A helical surface that mixes leucines and an alanine with serines, lysines and a histidine poses a chemical problem: a binder must cover the nonpolar side chains without leaving their polar neighbours short of partners. Here the surface belonged to an isoprenyl transferase, and the binder was a nanobody. All structures and effects on binding described here were predicted by computation, not measured in a laboratory.

Target sequence: MRLNNLQLKNNLNLSNKLDKERIPEHIAIIMDGNGRWATKKGLPRSFGHNKGVSVLKEIIKASKNIDCKVLTVYAFSTENWIRPSNEVDFLINLFEKVLKKEISEIHQESIKIKFIGDLSPLPNSLKLLIKSSEALTNNNKKFTLNICVNYGGRQEIVKAAKEIAIKSSSGKIKPSDIDEQLFNSELLTKGSMDPELLIRTSGEKRISNFLLWQLAYSEIYVTDVLWPDFTESEFLKAIIDYQSRNRRFGGIESLSNESFEDSCYSSLSKND

Starting nanobody: EVQLVESGGGLVQAGGSLRLSCVASGIITDDDFLAWYRQPPGNERDWVATILRKTIVYADSVKGRFTVSRDNAKNTLYLQMNSLEPEDTATYYCWDVLKDIWGQGTLVTVSS

Numbering runs sequentially along each chain, not by an antibody scheme. Each trial mutated the best nanobody so far, the parent sequence, and was judged against it.

## Trial 1: position 50

Valine went in place of Thr50, a CDR2 residue that rested against target Leu136. The modelled interface improved greatly, and the mutation was kept. Val50 touched target Ser132 and Ala135 as well as Leu136. Exchanging a hydroxyl for a methyl barely alters size, so the gain probably came from matching a largely nonpolar spot.

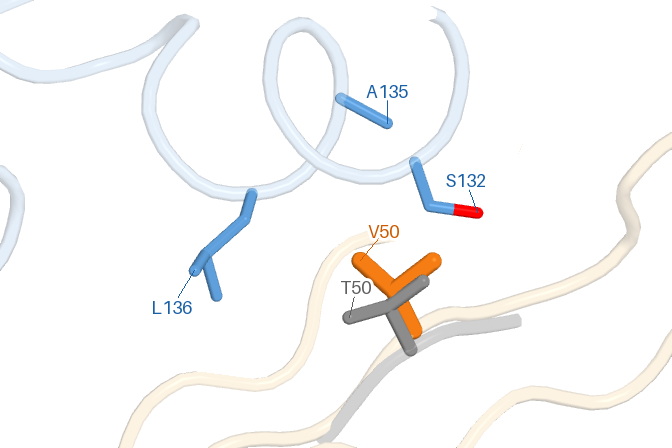
Valine (orange) in place of Thr50 (gray), with target Ser132, Ala135 and Leu136 (blue). In every panel, a dashed line is a polar contact in that particular model; the text counts only contacts that most of the models share.

## Trial 2: position 53

Lysine was tried in place of Arg53, which grazed target Gln108 from CDR2. Predicted affinity held about level, and the parent sequence stayed. Lysine lay more firmly against Gln108, but one long, positive side chain apparently served as well as the other.

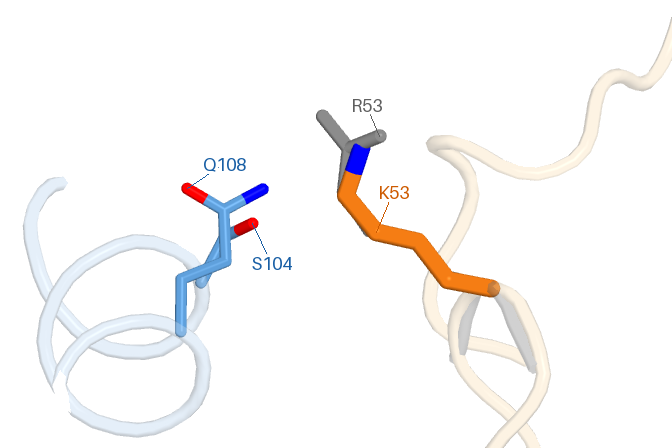
Lysine in place of Arg53, with target Ser104 and Gln108.

## Trial 3: positions 95, 99 and 100

CDR3 received threonine in place of Trp95, leucine in place of Lys99 and serine in place of Asp100. The tryptophan had leaned on target Leu128, the lysine had no lasting partner, and the aspartate only brushed target Lys100 and Ser125.

Predicted affinity rose, and all three were carried forward. Thr95 hardly reached the target and Leu99 stayed clear, but Ser100 settled against target Ser125, and binder Val97 gained target Leu128 and Leu129. Removing bulk may have let the loop sit closer, though this trial could not apportion credit.

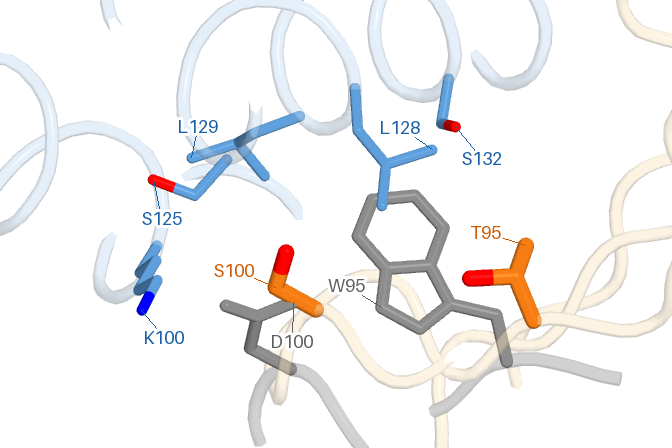
Threonine in place of Trp95 and serine in place of Asp100, with target Lys100, Ser125 and Leu128.

## Trial 4: position 55

Next came valine in place of Thr55, which hydrogen-bonded to target His107 and lay against both it and Leu136. The modelled interface deteriorated. Valine still touched the histidine but lost the bond and the leucine contact, suggesting that this CDR2 hydroxyl was useful.

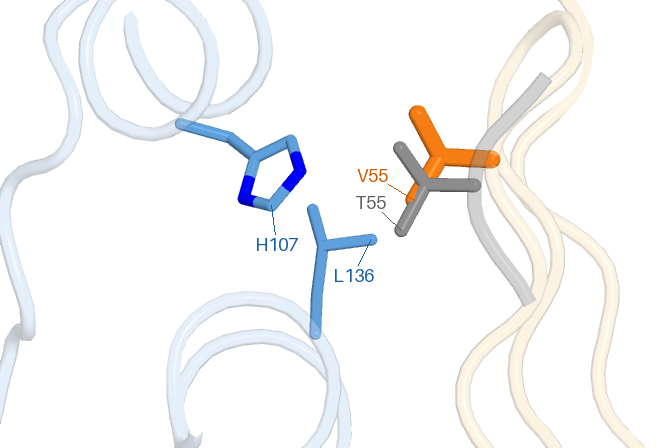
Valine in place of Thr55, with target His107 and Leu136.

## Trial 5: position 53

Asparagine went in place of Arg53, which in the current parent sequence hydrogen-bonded to target Ser104. Predicted affinity fell sharply. Asparagine bonded to the same serine, so the contacts did not explain the loss.

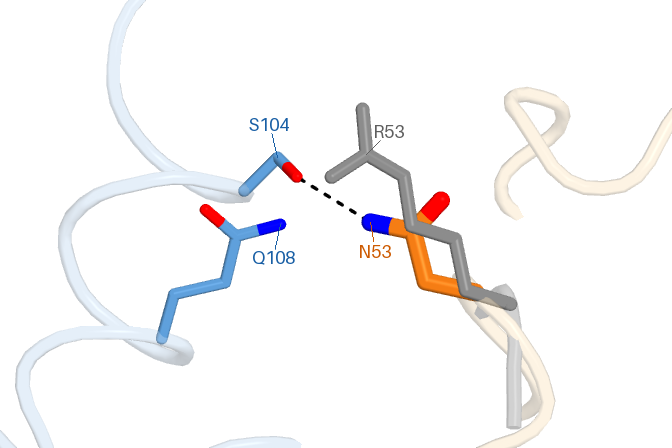
Asparagine in place of Arg53, with target Ser104 and Gln108.

## Trial 6: positions 55, 97 and 98

This trial combined leucine in place of Thr55, leucine in place of Val97 and tyrosine in place of Leu98. On the target, the threonine had engaged His107 and Leu136, the valine Leu128, Leu129 and Ser132, and the leucine Lys100.

The modelled interface deteriorated severely, and the nanobody could not be placed reliably. A lost hydroxyl at 55 and crowding at 97 were plausible causes, but the mutations could not be separated.

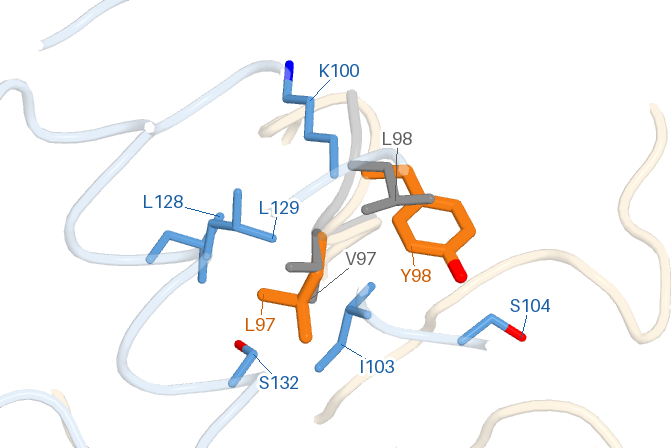
Leucine in place of Val97 and tyrosine in place of Leu98, laid onto the parent's pose, with target Lys100, Leu128, Leu129 and Ser132.

## Trial 7: positions 32, 50 and 99

Serine went in place of Asp32, threonine in place of Val50 and lysine in place of Leu99. Only the valine had steady target partners: Ser132, Ala135 and Leu136. A large fall in predicted affinity followed. Thr50 kept just Leu136, and binder Asp46 lost its salt bridge to target Lys131. Given the first trial, position 50 was the likeliest cause.

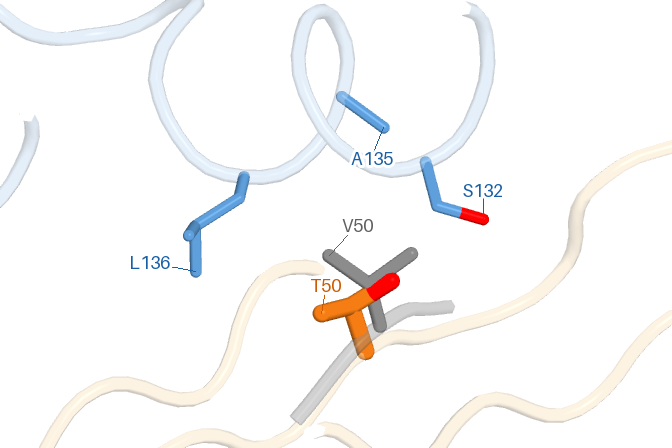
Threonine in place of Val50, with target Ser132, Ala135 and Leu136.

## Trial 8: positions 33, 57 and 97

The mutations were valine in place of Phe33, isoleucine in place of Val57 and tyrosine in place of Val97. From CDR1, Phe33 had covered target Ile103, Ser132, Ser133 and Leu136; Val57 met target Ala135 and Leu136, and Val97 target Leu128, Leu129 and Ser132.

Predicted affinity fell steeply, with no dependable binding geometry. Shrinking one central side chain while enlarging another may have spoiled the fit.

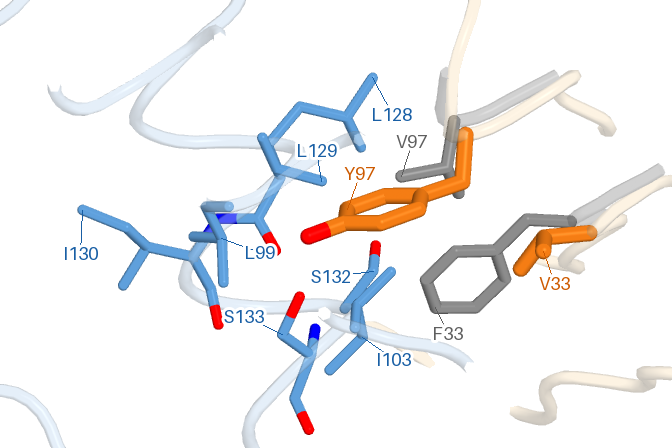
Tyrosine in place of Val97 and valine in place of Phe33, laid onto the parent's pose, with target Ile103, Leu128, Leu129 and Ser132.

## Trial 9: position 33

Histidine alone went in place of Phe33, the ring spanning target Ile103, Ser132, Ser133 and Leu136. The modelled interface deteriorated greatly, leaving the nanobody's position uncertain. A smaller, more polar ring probably covered this patch poorly.

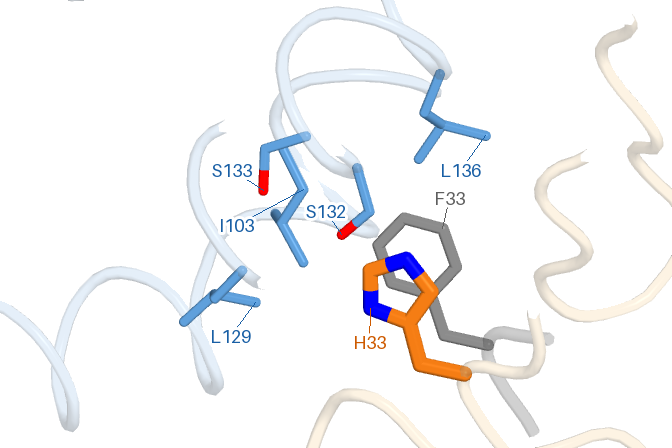
Histidine in place of Phe33, with target Ile103, Ser132, Ser133 and Leu136.

## Trial 10: position 50

Isoleucine in place of Val50 added a carbon against target Ser132, Ala135 and Leu136. Predicted affinity fell a long way. Ile50 retained only Ser132, and binder Val57 also lost target Leu136. The space seemed to suit a nonpolar side chain no bigger than valine.

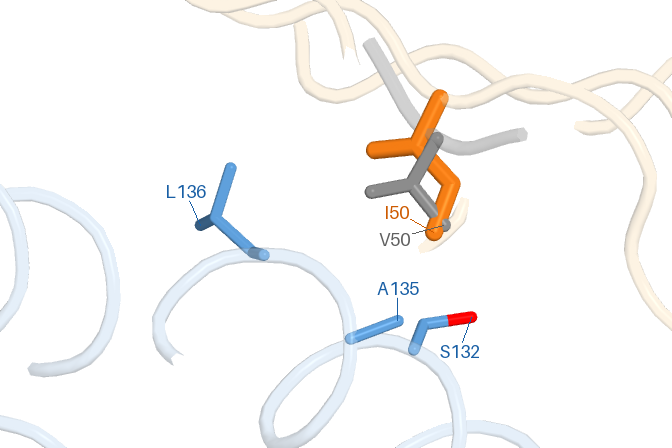
Isoleucine in place of Val50, with target Ser132, Ala135 and Leu136.

## Trial 11: position 53

Isoleucine was put in place of Arg53, the hydrogen-bond partner of target Ser104. The modelled interface deteriorated badly, and no trustworthy arrangement emerged. Isoleucine's side chain cannot make that bond, but asparagine had made it and still fared poorly. Since lysine was tolerated earlier, length or positive charge may have mattered more.

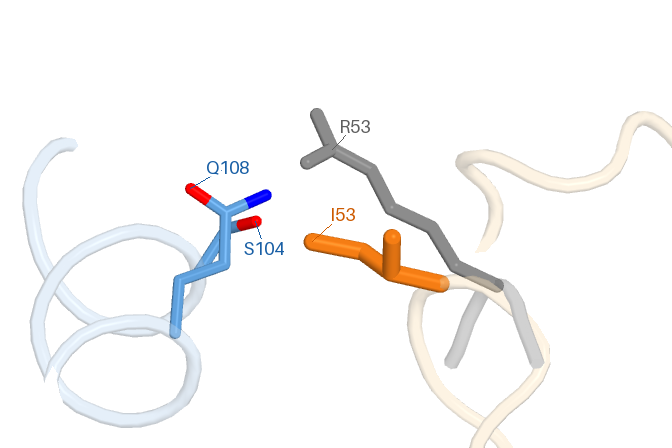
Isoleucine in place of Arg53, laid onto the parent's pose, with target Ser104 and Gln108.

## Trial 12: position 95

Tryptophan returned in place of Thr95, which only skimmed target Leu128. Predicted affinity fell. The indole lay on target Leu128 and Leu129, but binder Val97 lost Leu128 and binder Ser100 lost target Ser125. The large ring apparently gained its contacts at its neighbours' expense.

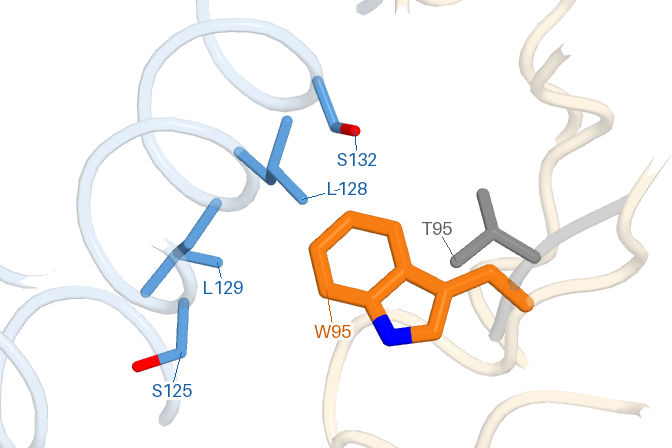
Tryptophan in place of Thr95, with target Ser125, Leu128 and Leu129.

## Trial 13: position 98

Phenylalanine went in place of Leu98, which lay along target Lys100 and made a backbone hydrogen bond with it. The modelled interface improved, and the mutation joined the parent sequence. Phe98 preserved both interactions and reached target Ile103 and Leu129, while binder Phe33 also gained Leu129. The ring probably covered nonpolar surface beyond leucine's reach.

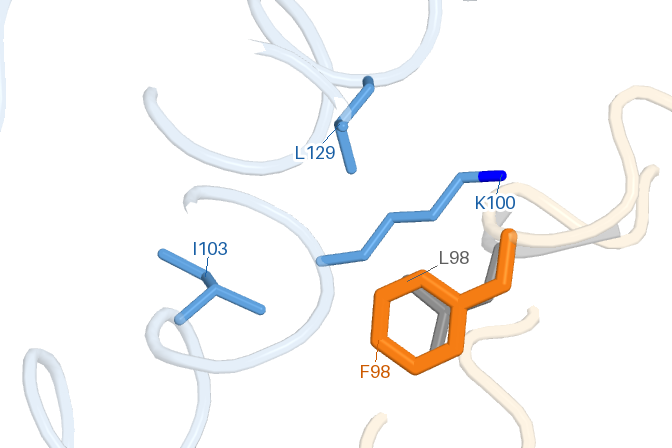
Phenylalanine in place of Leu98, with target Lys100, Ile103 and Leu129.

## Trial 14: positions 57, 95 and 96

This variant carried isoleucine in place of Val57, asparagine in place of Thr95 and tyrosine in place of Asp96. The valine had rested on target Leu136, and the other two just brushed target Leu128. Predicted affinity fell heavily, and without a reliable model of the complex, no single mutation could be blamed.

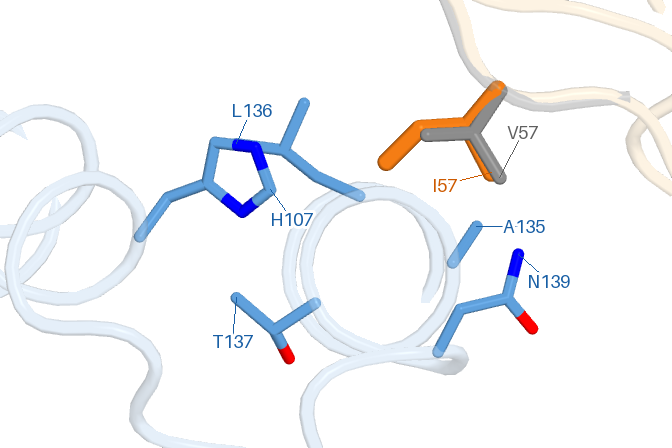
Isoleucine in place of Val57, laid onto the parent's pose, with target His107, Ala135 and Leu136.

## Trial 15: position 33

Isoleucine was tried in place of Phe33, which now touched target Leu129, Ser132, Ser133 and Leu136. The modelled interface deteriorated drastically, with no convincing placement. Taken with the histidine result, this suggested a need for both breadth and nonpolar character.

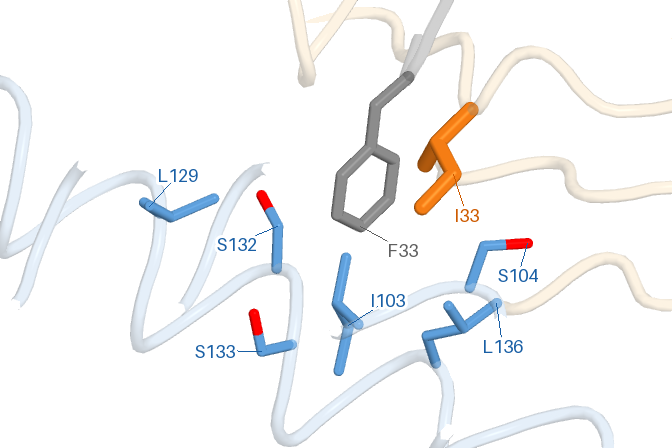
Isoleucine in place of Phe33, with target Leu129, Ser132, Ser133 and Leu136.

## What this target wants

The best design came from trial 13, with predicted affinity far above the start. It carried valine in place of Thr50, threonine in place of Trp95, phenylalanine in place of Leu98, leucine in place of Lys99 and serine in place of Asp100.

Final nanobody: EVQLVESGGGLVQAGGSLRLSCVASGIITDDDFLAWYRQPPGNERDWVAVILRKTIVYADSVKGRFTVSRDNAKNTLYLQMNSLEPEDTATYYCTDVFLSIWGQGTLVTVSS

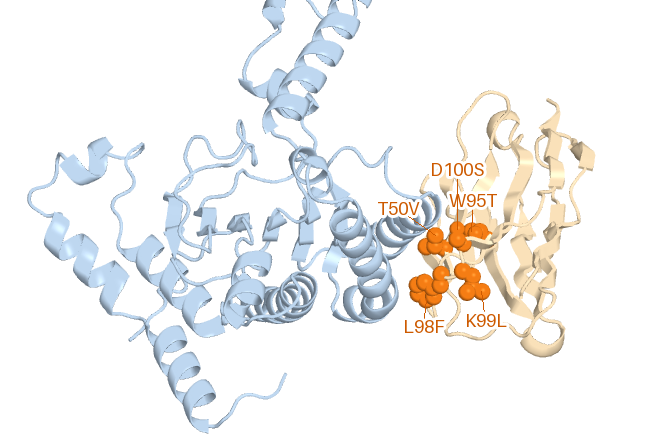
The final complex, with the target pale blue, the binder pale orange and side chains differing from the start as orange spheres.

The predictions favored closely fitted nonpolar cover for the target helix bearing Leu128, Leu129, Ser132 and Leu136. The binder supplied phenyl rings at 33 and 98, valines at 50, 57 and 97, and Leu52. Its framework contributed too, with Trp47 against target Lys131 and Ala135, and Trp102 against target Leu128.

Around that core, the favored design paired polar groups: binder Thr55 with target His107, binder Tyr37 with target Ser132, and binder Asp46 with target Lys131. Binder position 53 did best with a long, positive side chain.

The predictions argued against giving up the phenyl ring at 33, adding polarity or bulk at 50, placing a shorter neutral residue at 53, removing the hydroxyl at 55, or filling 95 with tryptophan. Larger residues at 57 and 97 fared poorly only in combinations, so the case for keeping those small remained tentative.